Client: Which surface does this minibinder cover? The target is a response regulator from Bacteroidota, possibly just one domain of it.

Target: MLNSGPIILIEDDTDDQELIGKAIREVGMSNEIIYLDNGADALQFLVTTTVQPFIILCDMNMPKMNGIELKMRIDENKELRKKSIPFVFFSTTANKMTVNLAYTKMTVQGFFEKSDQYKELVRTLKIIFDYWRESIHPNS

Starting binder: MEEVLKLLNEVLSEEVFKNLREEAAELIKEVLNDAKGNPELYEEIVRFLKHKLRVMKKVSKSLTPKEKYKFLTSIVLIEIGVAKNIVKEKLAQ

Computed backbone of the complex, before any changes:
């Protein structure tokens, strides 16, 4: 249904991709997870895909095109804006200036810190998915 | 407008959220005032914000105080920013 689209995980560290993917499954999400390791490939995928993603989880710090640049490119693209895909930054560290820029200039639906502890990672993802599952889809 | 602000105050009722509550209220007023010239847009934004605040309230019920603080401080202003961008895009058309 509407909340059954793929989870787009944009993360350049393959160990983090695997850990976050495992945590997503432990939360109980059965959605397909599409793994992308940089902003440029992610933008190309989003422009060409015919499916409606459920949510984008994006690391801020990536080579080539960082998460801020990616979100700006999405916002500049009229077709992608119309898809209204929830975009959540999920990063190990961000300073206040970076977070302030994200929310004052972009249509970001969240900013969450990744935890070193697996239990907290799972818990944080559960909170993110519980919120967005309820808030975005008409059947929420 | 009053329904949205009432719900905001319910979601951010705890003292630790006083500054966030005040800032969010001012931003909500700005967004809705910008939409007043377009009644359909105004009501769309009211429904959007009420829905988001209701979900925040629901999700918050199962959170520890620490988790609730991190969640609400991460999301409230951003959702108001989304509403602001919706208004901005509609008025530019």
């Amino acid at each position: 249904m509407l909340n059954s689209g793929p989870i787009i995980l944009i993360e350049d560290d393959t160990d983090d991709q695997e850990l976050i993917g495992k945590a997503i499954r432990e939360v109980g999400m059965s959605n397909e997870i599409i793994y992308l390791d940089n902003g440029a490939d992610a933008l190309q995928f989003l422009v060409t895909t015919t499916v409606q993603p459920f949510i984008i989880l994006c690391d801020m710090n990536m080579p080539k095109m960082n998460g801020i640049e990616l979100k700006m490119r999405i916002d500049e693209n009229k077709e992608l804006r119309k898809k209204s895909i929830p975009f959540v930054f999920f990063s190990t560290t961000a300073n206040k200036m970076t977070v302030n820029l994200a929310y004052t200039k972009m249509t970001v639906q969240g900013f969450f810190e990744k935890s070193d502890q697996y239990k907290e990672l799972v818990r944080t993802l559960k909170i993110i998915f519980d919120y967005w599952r309820e808030s975005i889809h008409p059947n929420s | 407008m009053e329904e949205v602000l009432k719900l905001l105050n319910e979601v951010l009722s705890e003292e630790v959220f006083k500054n966030l509550r005040e800032e969010a209220a001012e931003l909500i007023k700005e967004v809705l005032n910008d939409a007043k010239g377009n009644p359909e847009l105004y009501e769309e934004i009211v429904r959007f914000l009420k829905h988001k605040l209701r979900v925040m309230k629901k999700v918050s019920k199962s959170l520890t105080p620490k988790e609730k603080y991190k969640f609400l401080t991460s999301i409230v202003l951003i959702e108001i920013g989304v509403a602001k961008n919706i208004v901005k895009e509609k008025l530019a058309q």

Consultant: The binder's third and fourth helices cover a helical face of the target bearing R123, I127, Y131 and E134, along with the neighboring loop and strand from Q109 to F111. All structures and outcomes here are computed predictions, untested by experiment.

Client: The first trial changes the binder's V to A at position 31 and E to Q at position 79. What happens?

Consultant: V31, in helix 2, has no lasting target contact; E79, in helix 4, hydrogen-bonds to target Y131 and touches W132. Computed binding goes up, making this the baseline, the design that further changes build on. Q79 keeps the Y131 bond and adds one to the target's Q109 backbone, plausibly because an amide can donate hydrogen bonds. Neither change is tested alone.

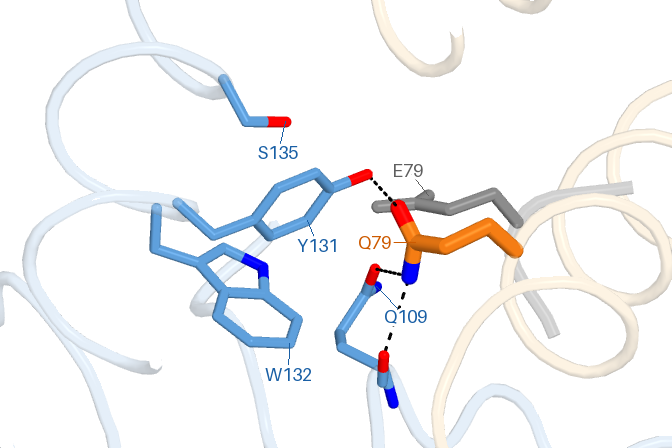
E to Q at position 79, old side chain gray and new orange, with target Q109 and Y131 in blue. In every panel, a dashed line is a polar contact in that particular model; a bond that most other predictions lack is treated as absent in the text.

Client: What about M to I at position 56 and K to F at position 70?

Consultant: M56 rests against target Y131, and K70 pairs with target E120. Computed binding drops sharply, leaving no reliable placement. Branched isoleucine may fit poorly where flexible methionine sits.

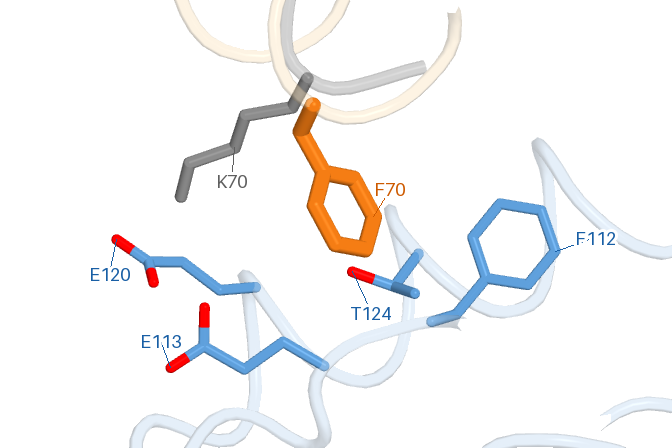
K to F at position 70, near target E113 and E120.

Client: And L to Y at position 63 with E to Q at position 67?

Consultant: L63, in the loop between the contacting helices, touches target I127; E67 forms a salt bridge with target R123. The model finds binding far less likely and settles on no arrangement. Crowding or the lost charge could be responsible.

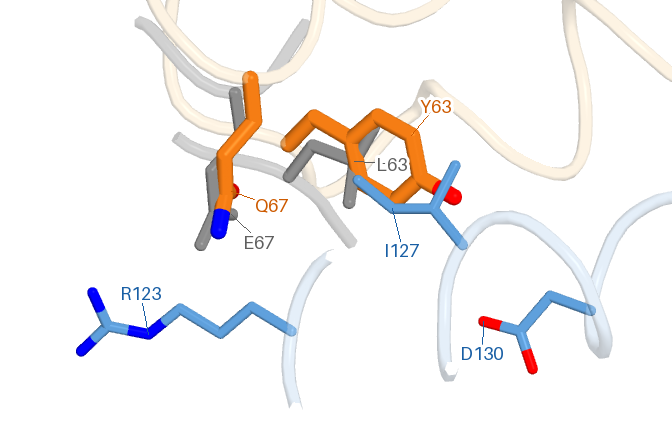
L to Y at position 63 and E to Q at position 67, beside target R123 and I127.

Client: How about M to W at position 56, Q to N at position 79 and V to L at position 82?

Consultant: M56 and Q79 both meet target Y131, while V82 grazes target V108 and Q109. This greatly underperforms in silico, with no trustworthy complex. Tryptophan may be too large, or asparagine too short for glutamine's hydrogen bonds.

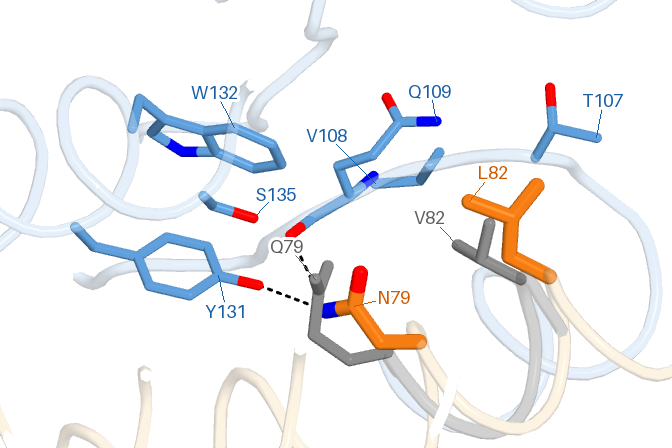
Q to N at position 79 and V to L at position 82, with target Q109 and Y131.

Client: Suppose M to W at position 56 comes with L to M at position 63?

Consultant: The original residues cover target Y131 and I127, respectively. A much weaker binder is expected, its placement uncertain. The recurring tryptophan suggests limited room beside Y131, though it is never isolated.

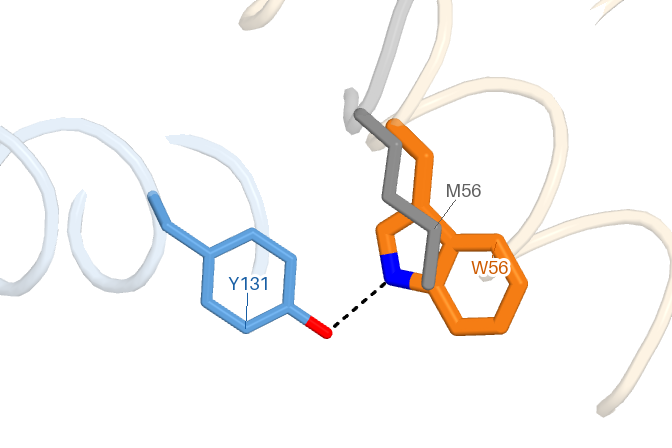
M to W at position 56, beside target Y131.

Client: What of V to W at position 55, M to F at position 56 and L to Y at position 63?

Consultant: V55 lies against target Y131, E134 and S135, M56 against Y131, and L63 against I127. Computed binding falls steeply, and no convincing complex forms. The added rings probably overfill a close-fitting surface.

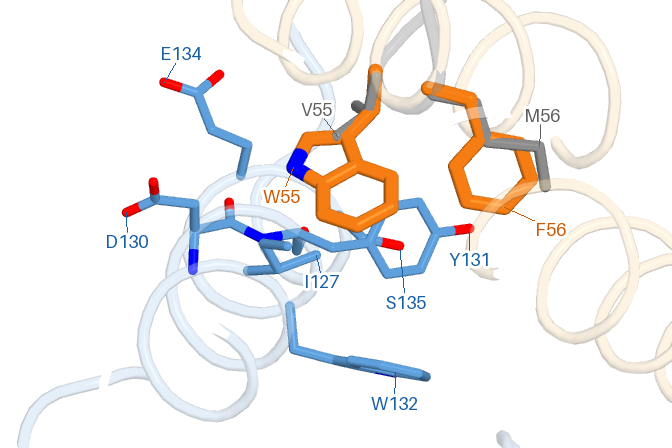
V to W at position 55 and M to F at position 56, overlaid on the baseline's pose near target Y131 and E134.

Client: Take H to N at position 51, E to D at position 67, I to V at position 78 and V to I at position 82.

Consultant: On the target, H51 bonds to the S135 backbone, E67 pairs with R123, I78 covers V99 and Q109 through F111, and V82 brushes Q109. This underperforms in silico. The binder shifts: N51 bonds to target I136, while V78 and I82 touch Q109. D67 retains its salt bridge but sits near target E120, where like charges may repel.

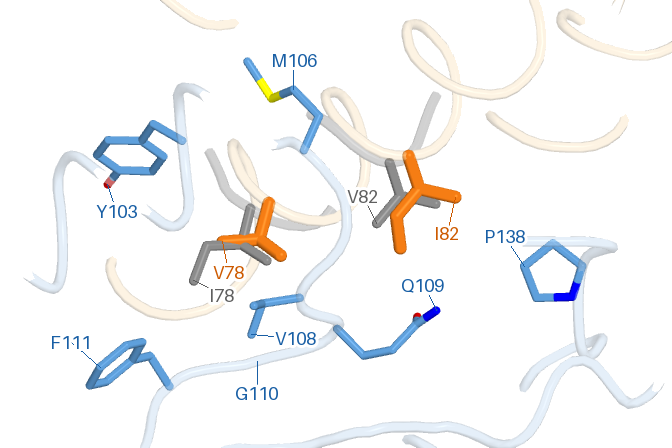
I to V at position 78 and V to I at position 82, near target Q109 and G110.

Client: What follows from F to Y at position 71 and L to I at position 77?

Consultant: F71 nestles among target F112, I127 and Y131; L77 leans on target Y103. By the model, binding is much less likely, with no dependable geometry. Burying tyrosine's hydroxyl in that nonpolar cluster could be costly.

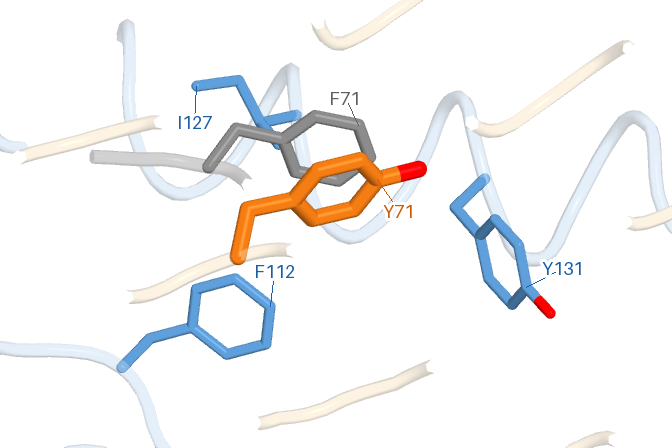
F to Y at position 71, among target F112, I127 and Y131.

Client: And A to V at position 31, Q to E at position 79, N to F at position 85 and I to R at position 86?

Consultant: Q79 and N85 bond to the target backbone at Q109 and M106, respectively; A31 and I86 lack steady contacts. Computed binding goes down. E79 still meets target Y131 and F85 touches T107, but both backbone bonds vanish. That fits a useful role for the amide at 79 without proving it.

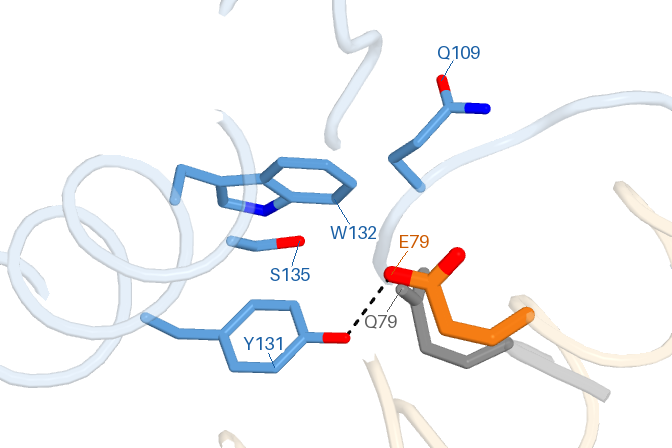
Q to E at position 79, with target Q109 and Y131.

Client: How do V to A at position 55, I to T at position 78 and N to H at position 85 fare?

Consultant: V55 contacts the target helix around Y131, I78 the stretch around G110, and N85 target M106 and T107. The variant outperforms in silico and becomes the baseline. A55 keeps the same partners, and H85 touches T107 without the M106 bond. T78 reaches target Y103 and hydrogen-bonds to the Q109 backbone. Its hydroxyl may suit that polar edge, though credit belongs to the set.

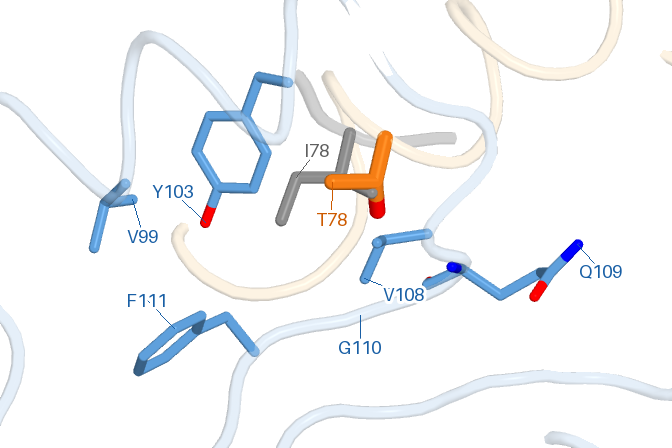
I to T at position 78, near target Y103, Q109 and G110.

Client: What about K to W at position 58 and S to L at position 74?

Consultant: K58 forms a salt bridge with target E134, and S74 hydrogen-bonds to the target's F111 backbone. This is expected to be a far weaker binder. W58 touches E134 without pairing charges, and L74 only skims target F111 and F112. Leucine's bulk may hold the backbones apart.

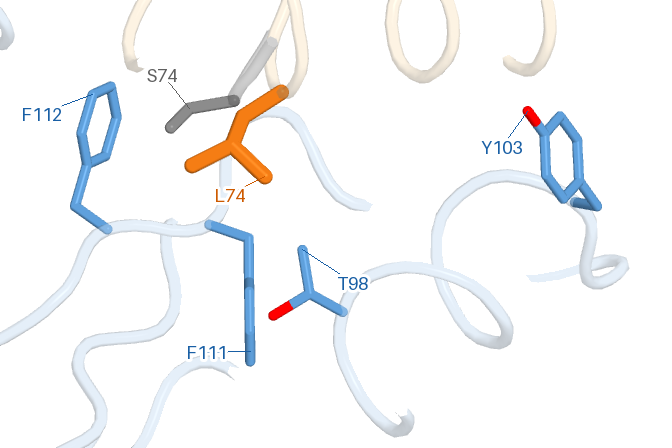
S to L at position 74, beside target F111 and F112.

Client: Consider K to Y at position 52, E to D at position 67 and F to Y at position 71.

Consultant: K52 bonds to the target backbone at S135 and S140, E67 pairs with target R123, and F71 fills the nonpolar cluster. Computed binding plunges, with no credible placement. Tyrosine at 71 is again a suspect, as is aspartate's shorter reach.

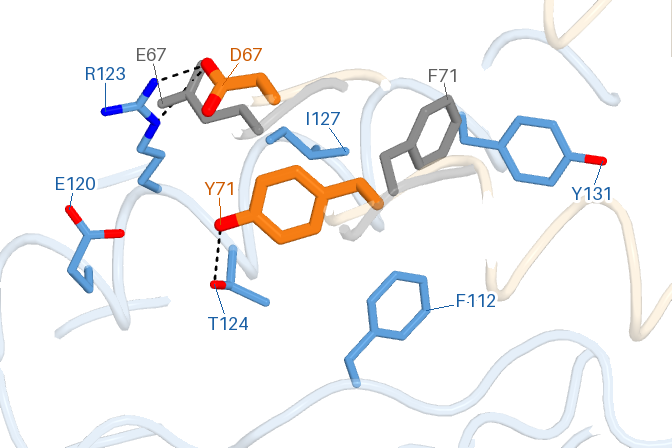
F to Y at position 71 and E to D at position 67, with target F112, R123 and I127.

Client: And V to R at position 59 with K to Y at position 70?

Consultant: V59 sits against target D130 and Y131; K70 now only grazes target E113. The pair underperforms badly in silico, leaving the contacts unresolved. Arginine may not fit valine's space, despite the nearby acid.

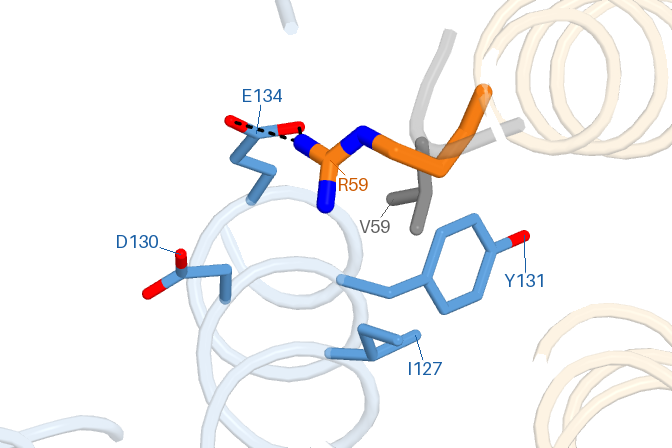
V to R at position 59, near target D130 and Y131.

Client: What comes of H to I at position 51, K to R at position 58 and Q to Y at position 79?

Consultant: H51 bonds to target S135, K58 pairs with target E134, and Q79 links target Q109 and Y131. The model makes binding far less likely and cannot place the binder reliably. Arginine preserves the charge, so the other changes seem likelier causes.

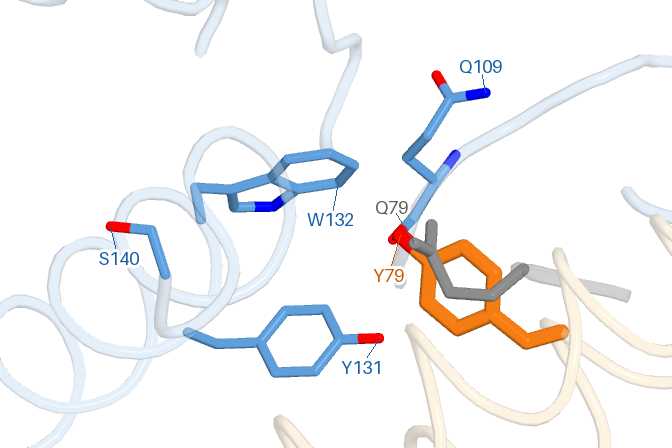
Q to Y at position 79, with target Q109, Y131 and W132.

Client: How about F to L at position 48, K to R at position 58, F to M at position 71 and S to I at position 74?

Consultant: Their target partners include H137 and S140 for F48, E134 for K58, F112 for F71, and F111 for S74. Computed binding goes far down, without a clear arrangement. Isoleucine may obstruct the backbone approach, and losing the ring at 71 may loosen the packing.

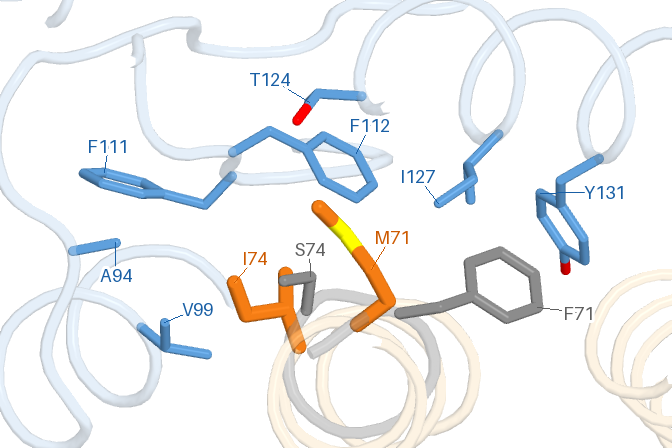
S to I at position 74 and F to M at position 71, near target F111, F112 and I127.

Client: And F to M at position 48, K to Y at position 52, K to R at position 58 and F to V at position 71?

Consultant: F48 and K52 hold the target's C-terminal end, K58 pairs with target E134, and F71 meets target F112, I127 and Y131. A much weaker binder is expected, with no settled interface. Valine could leave a cavity, but the causes cannot be separated.

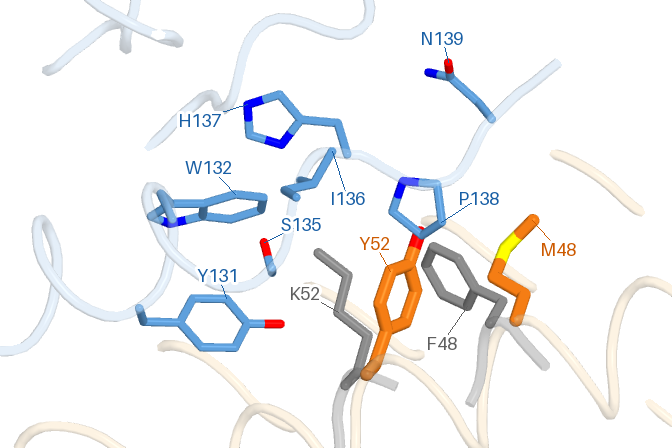
K to Y at position 52 and F to M at position 48, near target S135 and H137.

Client: What about N to D at position 9, S to G at position 74, I to V at position 75 and I to R at position 86?

Consultant: N9, in helix 1, has no steady partner. S74 bonds to target F111, I75 touches target F112 and W132, and I86 now meets target N139. Computed binding goes up, and these changes join the baseline. G74 keeps the backbone-to-backbone bond, V75 adds target Y131, and D9 and R86 make no lasting contact. Smaller residues may let helix 4 seat better, though none is tested alone.

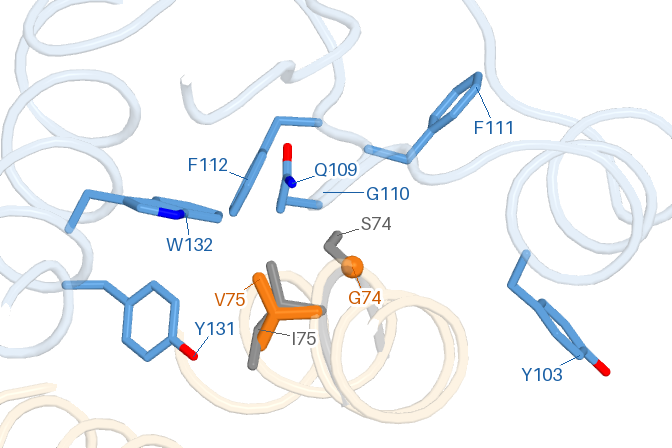
I to V at position 75 and S to G at position 74, with target F111, F112 and Y131.

Client: Which design is best overall?

Consultant: That one, which is expected to be a far stronger binder than the start. It carries D9, A31, A55, G74, V75, T78, Q79, H85 and R86.

Its sequence: MEEVLKLLDEVLSEEVFKNLREEAAELIKEALNDAKGNPELYEEIVRFLKHKLRAMKKVSKSLTPKEKYKFLTGVVLTQIGVAKHRVKEKLAQ

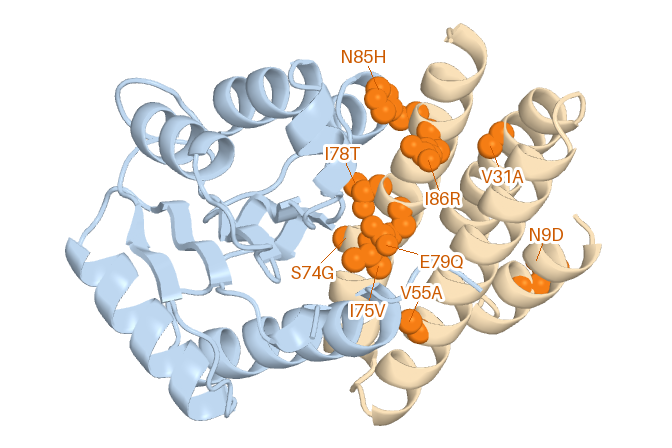
The whole complex, target pale blue and binder pale orange, with side chains that differ from the start as orange spheres.

Client: So what does this target want from a binder?

Consultant: The predictions favor a snug nonpolar center, with binder A55, M56, V59, L63, F71 and V75 around target F112, I127 and Y131. They favor a tiny residue at 74 against the target's F111 backbone, and hydrogen-bond donors, T78 and Q79, facing its Q109 backbone. At the rim, binder K58 and E67 complement target E134 and R123. They disfavor added bulk at 55, 56, 59, 63 or 74, replacing F71 or Q79, and removing those rim charges. Because the changes come in groups, each preference remains an inference.